# Building a minibinder against the TusC subunit of Succinivibrio

The binder covers an exposed β-strand at the target's C-terminus and the face of a neighboring helix. The target is TusC, a DsrF/TusC-family component of a sulfur relay complex from Succinivibrio, and the binder has 75 residues.

Target sequence: MILIVISTSPLKSGVYIQGIEAALNIAESESESVTVFLDSEFSLSVNEETKGDEHVKRLKQLFLLDIDVYSDRPLCLDNISCLSRKELQKNADKEVVF

Starting binder: MIEVETFIEDGTLYLEVRLADGDTVVTMRFKNADFDPTYAEKILEAIERFERRQEERVGETLAEIMRKVEKVLSQ

Co-folded model of the target and the binder:
């Protein structure tokens, strides 16, 4: 399993876009399962005030490919469960942080 | 700038590859130091594809602005 961590604030950088693109490309290749983990400043940027913002709209593209998405904290999105990064790392042979 | 290092965490060896471009850092980790160049290539392709798409979008927007400006000034 490949773990993709998206941690960088969308206000500081567009690098979260690269993380979402990587997840979509790997999932479409069907060579390995992918899980996305929302962490730190990125997960803080997903809340009721930002629900309609660009970074949340882009994030929701992951649901179109049935990619599992977890977060370090409870979010306002029904499709995202809270789980520890360490628990996900146990089953990951590869990890990338954006 | 590319940085490569190894470390041991909880008895497991990791190989870490850090790609730094200004303030942006992308970090790959491989369990048991099992480097996978095919996976690394997919990550690099995602990074390059995004940058190319942004450049194309800027060029398209600028071209549209220039066409509209010429149209207005030629009236």
């Amino acid at each position: 399993m490949i773990l993709i961590v998206i941690s960088t604030s969308p206000l500081k950088s567009g690098v979260y876009i690269q993380g979402i693109e990587a997840a979509l490309n790997i999932a479409e290749s069907e060579s390995e399962s992918v899980t996305v983990f929302l962490d730190s400043e990125f997960s803080l940027s997903v809340n009721e005030e930002t629900k309609g913002d660009e970074h949340v709209k882009r994030l929701k593209q992951l649901f179109l490919l049935d990619i599992d998405v977890y977060s370090d904290r409870p979010l306002c999105l029904d499709n995202i469960s809270c789980l520890s990064r360490k628990e996900l790392q146990k089953n990951a042979d590869k990890e990338v942080v954006f | 700038m590319i940085e490569v290092e190894t470390f041991i965490e909880d008895g497991t060896l990791y190989l870490e590859v850090r790609l730094a471009d200004g303030d942006t850092v992308v970090t790959m980790r491989f369990k048991n130091a099992d480097f996978d160049p095919t996976y690394a290539e997919k990550i690099l392709e995602a990074i390059e594809r995004f940058e190319r798409r942004q450049e194309e979008r800027v060029g398209e927007t600028l071209a549209e602005i220039m066409r509209k400006v010429e149209k207005v000034l030629s009236q």

The binder's third strand pairs with the target's strand through backbone hydrogen bonds, while its first helix lies against the target's helix. Each candidate is made from, and compared with, the best design so far, called the parent. Every structure and outcome here comes from a computational prediction, not an assay.

## D23E

Binder D23 sits in a loop and makes no steady contact with the target. The model predicts that lengthening it to glutamate leaves the interface intact. E23 finds no partner either, and the parent stays.

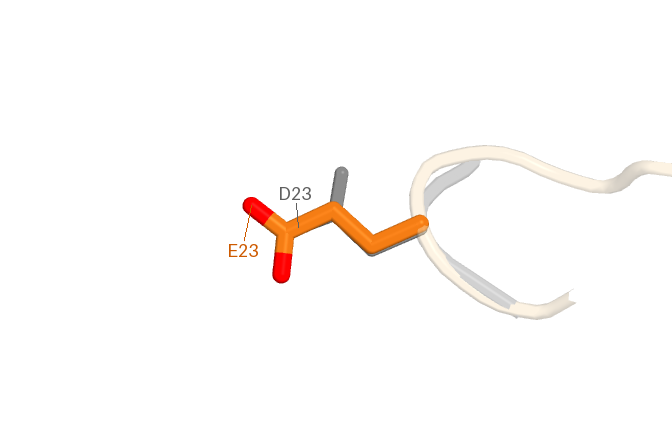
D23E, with no target residue close enough to draw; close-ups show old side chains in gray, new ones in orange and target residues in blue. Here and below, any dashes link polar atoms that lie close in one sampled model; the text counts only contacts that most of the models share.

## K31E

Binder K31, on the third strand, pairs with target D93, rests against it and hydrogen-bonds to the backbone of target K90. With glutamate here, the candidate is predicted to be a far weaker binder than the parent. The model cannot place it reliably. A negative charge probably suits neither the backbone carbonyls nor the nearby acids, target D93 and E95. K31 stays.

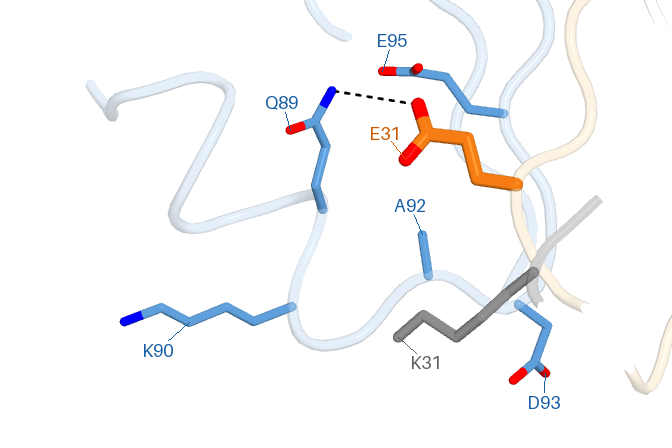
K31E beside target Q89, K90, A92, D93 and E95.

## Y39L

Binder Y39, on the first helix, lies against target I2, I26 and K94. The complex with leucine here is predicted to be tighter than the parent's. L39 keeps the same partners, binder I43 now reaches target F98, and binder R49 forms a salt bridge with target E21. Binder K42 loses its hydrogen bonds to target S29 and S31. The smaller side chain may let the helix settle more snugly. This candidate becomes the parent.

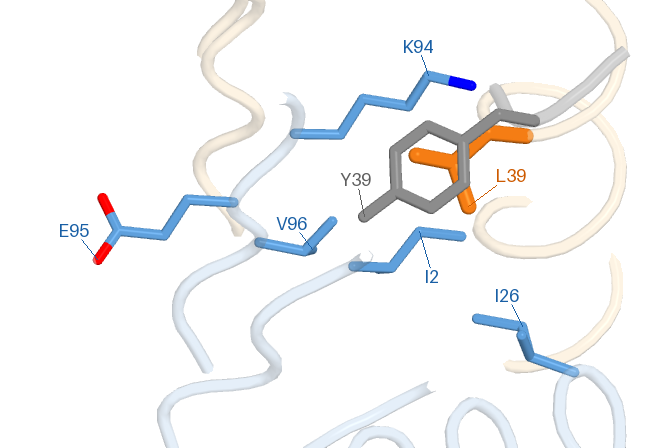
Y39L among target I2, I26, K94, E95 and V96.

## D10H and F30L

Binder D10, in a loop, grazes target K86, and binder F30, on the third strand, leans on target K94. Judged against the parent, this candidate's predicted hold is much looser. H10 has no steady contact, while L30 still meets target K94. Binder D36 loses its salt bridge to that lysine, and binder K31 its hydrogen bond to the backbone of target A92. The aromatic ring may help position the lysine, but the two effects cannot be separated. Neither replacement is kept.

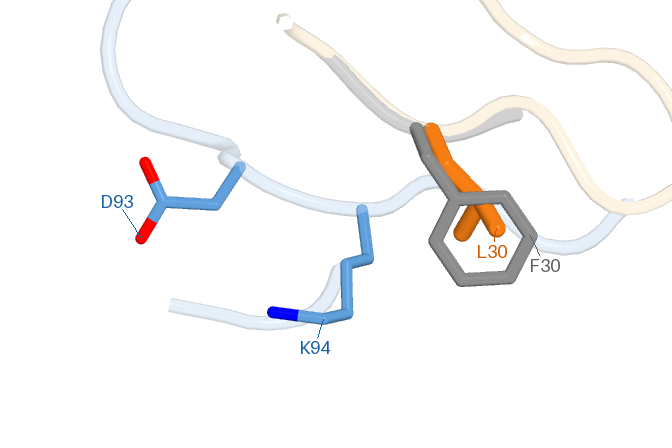
F30L beside target D93 and K94.

## V26M

Binder V26, on the third strand, rests against target F98. Methionine here is predicted to be unfavorable for binding. M26 touches both V96 and F98 on the target, and binder I47 also reaches F98, but binder T24 loses target V15. The longer chain may crowd this spot despite the added contacts. Valine stays.

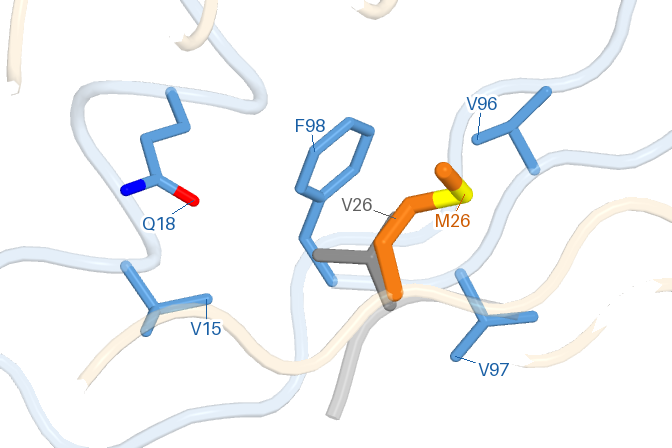
V26M near target V15, Q18, V96, V97 and F98.

## F30Y and I47N

Binder F30 leans on target K94. Binder I47, on the first helix, touches target Q18 and hydrogen-bonds to it through its own backbone. Predicted affinity declines from the parent's. Both new side chains keep their neighbors, but the hydrogen bond is gone. Added polarity at either position could be costly, and both replacements are dropped.

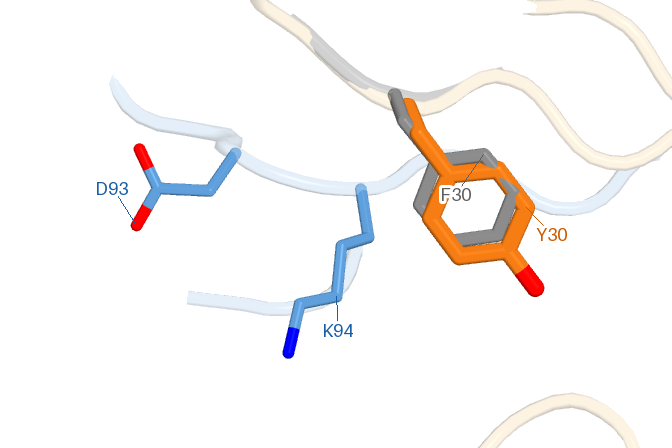
F30Y beside target D93 and K94.

## T24L and R29N

On the third strand, binder T24 touches target V15. Binder R29 pairs with target E95 and forms a salt bridge with it, though it also sits near the positive target R85. The model predicts that these replacements weaken the interface. L24 has no steady contact, and N29 keeps the backbone pairing but trades the salt bridge for a hydrogen bond. Binder A46, I47 and R49 also lose contacts with the target's helix. Either replacement could be responsible, and the parent stays.

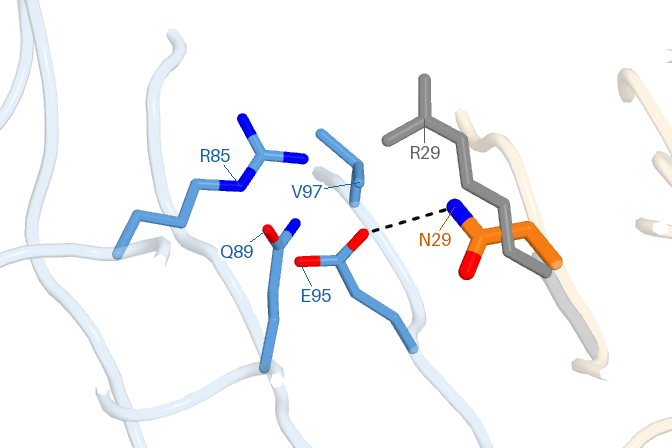
R29N near target R85, Q89, E95 and V97.

## D36R

Binder D36, in a loop, forms a salt bridge with target K94 while lying near the like charge of target E32. The arginine candidate is predicted to bind far more weakly than the parent, and no trustworthy arrangement of the complex emerges. Attraction to the target's lysine apparently matters more than repulsion from its glutamate. D36 stays.

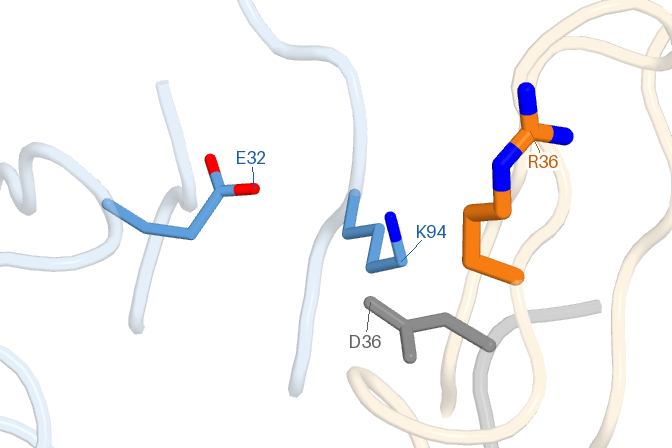
D36R near target E32 and K94.

## D10K

Binder D10 only brushes target K86. With lysine here, the modelled complex is likely no different in strength from the parent's. K10 has no steady contact, so this charge seems to matter little. That points toward F30L in the earlier pair, although histidine is never tested alone. The parent stays.

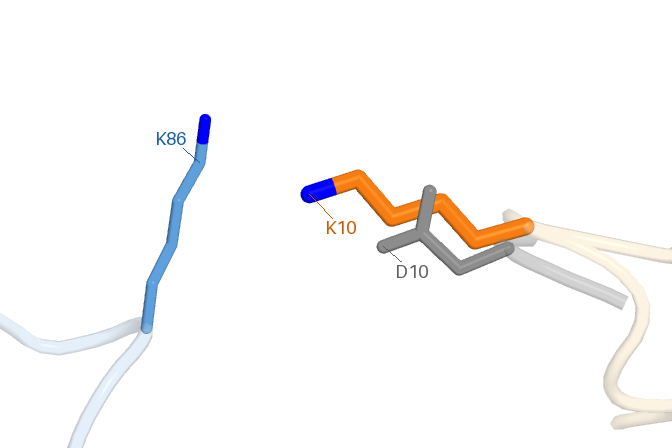
D10K near target K86.

## L39K

Binder L39 nestles against target I2, I26 and K94. Judged against the parent, the lysine candidate's computed hold is far looser, and its position on the target is uncertain. A charge among two isoleucines and beside another lysine is probably costly, whereas tyrosine and leucine both offer nonpolar surface. L39 stays.

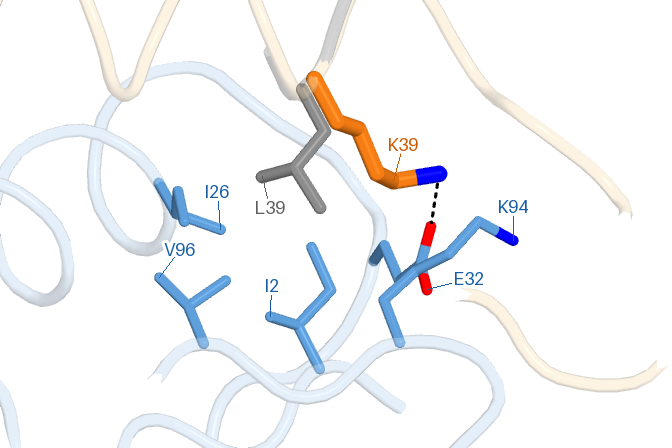
L39K among target I2, I26, E32, K94 and V96.

## A46T and E51R

Binder A46, on the first helix, touches target E21 and A22, and binder E51, in the following loop, grazes target Q18. Together the replacements are predicted to favor binding. T46 keeps both partners, reaches target Q18 and hydrogen-bonds to target N25, while R51 has no steady contact. Binder R53 takes over the salt bridge to target E21 from binder R49, and binder I47 loses target Q18. Threonine may fill the space better, but neither replacement is tested alone. Both enter the new parent.

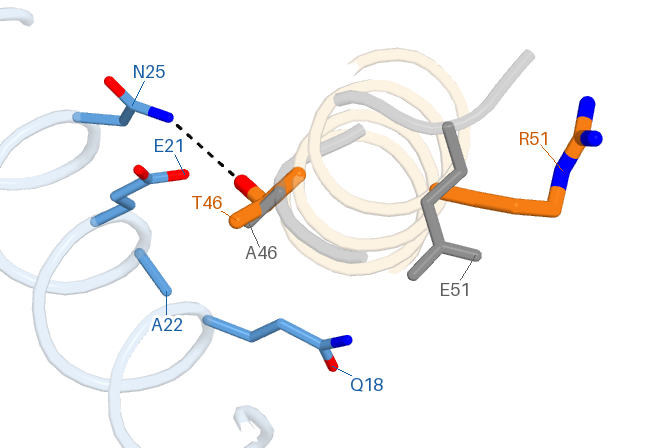
A46T and E51R with target Q18, E21, A22 and N25.

## R53D

Binder R53, in the same loop, forms a salt bridge with target E21. With aspartate here, predicted affinity improves on the parent's. D53 has no steady contact, and binder F50 loses target G14, I17 and Q18, while binder T24 regains a hydrogen bond to target S13. These contacts do not readily explain the gain. The candidate becomes the parent.

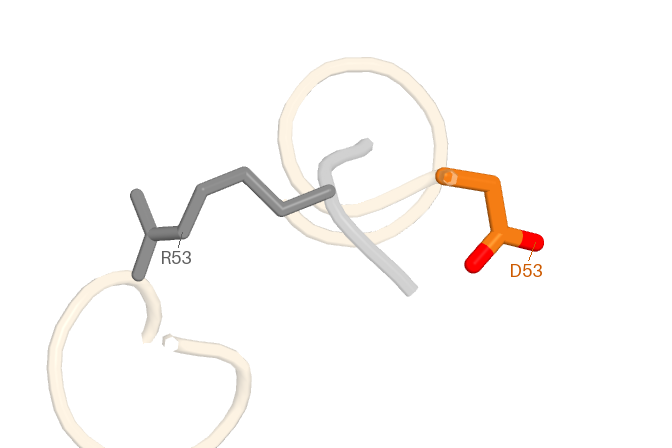
R53D, with the old binder laid onto the new pose and no target residue close enough to draw.

## D23E and K31R

Binder D23 has no steady partner. Binder K31 pairs with target D93 and hydrogen-bonds to the backbone of target K90 and A92. The model predicts an interface about as strong as the parent's. E23 stays free, and R31 keeps lysine's contacts while adding the backbone of target Q89. Neither replacement is kept.

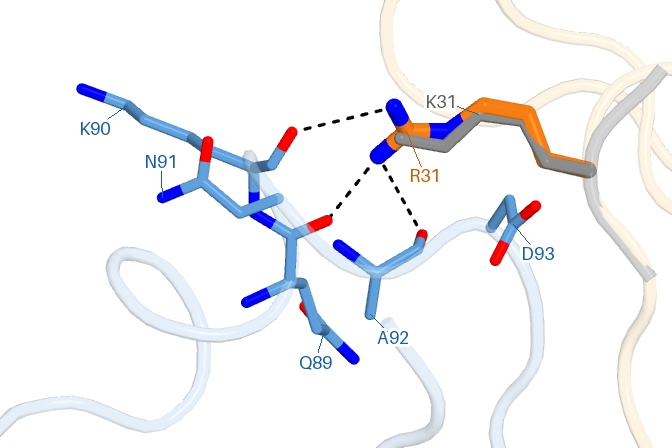
K31R beside target Q89, K90, N91, A92 and D93.

## K31R

Here only binder K31 changes, from the same contacts with target K90, A92 and D93. The candidate is predicted to be a comparable binder to the parent. R31 again reaches target Q89, while binder T24 loses its hydrogen bond to target S13. Either positive donor seems to suit these carbonyls, and lysine stays.

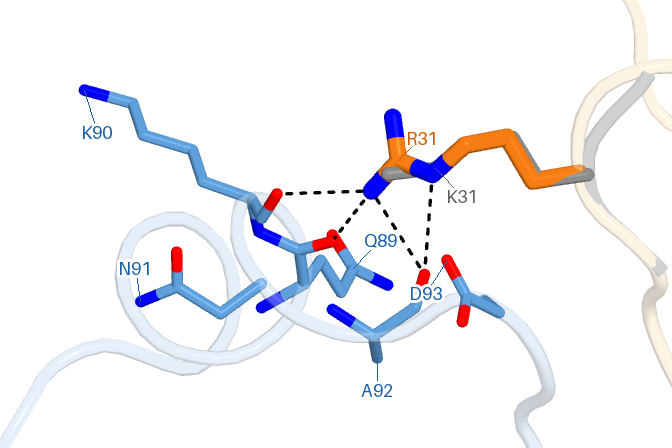
K31R alone, beside target Q89, K90, N91, A92 and D93.

## D23E

Binder D23 still lacks a steady target contact in the current parent. The modelled complex with glutamate is likely neither tighter nor looser. E23 also stays unengaged, probably too far away to matter, and is not kept.

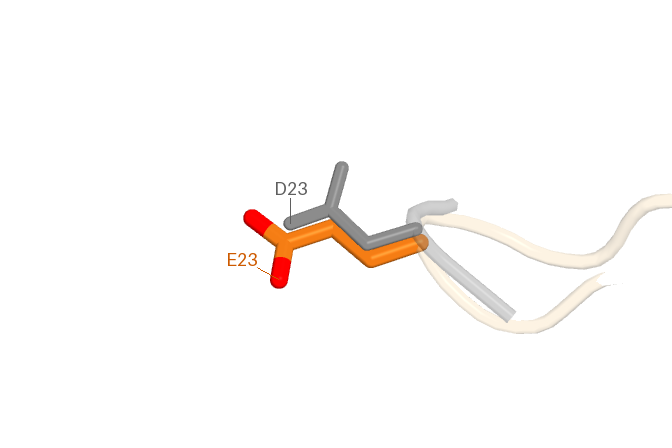
D23E, with no target residue close enough to draw.

## V26L

Binder V26 rests against target F98. Judged against the parent, the leucine candidate's predicted hold is much looser. L26 still meets target F98 and binder T27 gains side contact with target V97, but binder T24 loses its hydrogen bond to target S13. Together with methionine, this suggests a site suited to a short, β-branched side chain, though the contacts do not explain the size of the loss. Valine stays.

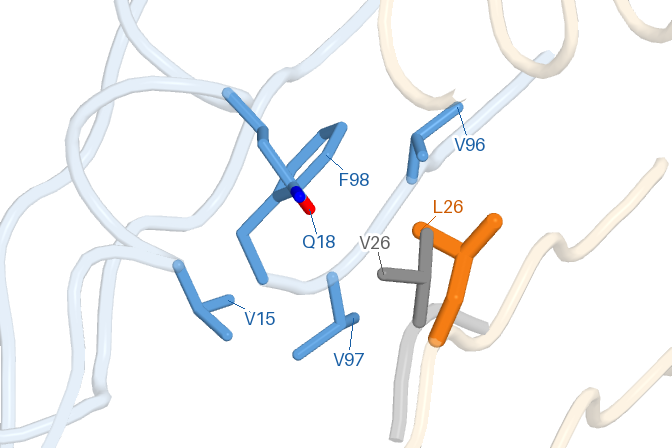
V26L near target V15, Q18, V96, V97 and F98.

## The resulting design

The best design carries Y39L, A46T, E51R and R53D. It is predicted to bind far better than the start, with a confidently modelled interface.

Final binder: MIEVETFIEDGTLYLEVRLADGDTVVTMRFKNADFDPTLAEKILETIERFRRDQEERVGETLAEIMRKVEKVLSQ

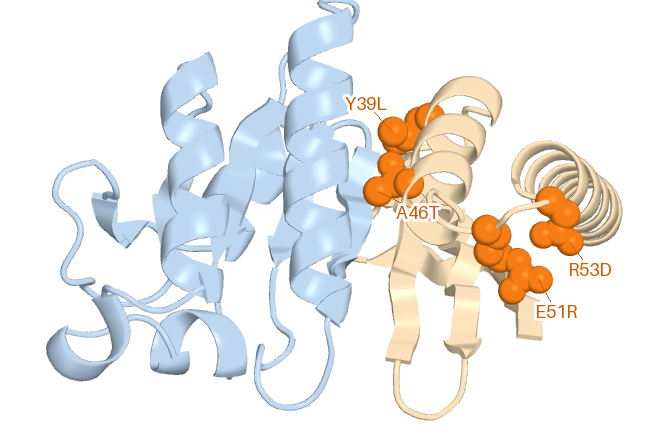
The final complex, with the target in pale blue, the binder in pale orange and the changed side chains as orange spheres.

## What this target wants from a binder

The predictions favor a paired strand, with binder T27, R29 and K31 bonded to the backbone of target V97, E95 and D93. Binder position 31 wants lysine or arginine, and position 36 an acid facing target K94. Valine at binder position 26 suits target F98. Binder T24, M28, R29 and F30 are sensible to retain, though none is tested alone.

On the binder's helix, the predictions favor leucine at 39, against target I2 and I26. Binder I43 covers target V96 and F98, while T46 and I47 meet the target's helix. In the binder's loops, positions 10 and 23 look tolerant, and aspartate beats arginine at 53 for unclear reasons.

The changes to avoid, by these predictions, are charge reversals at binder positions 31 and 36, lysine at 39 and longer side chains at 26.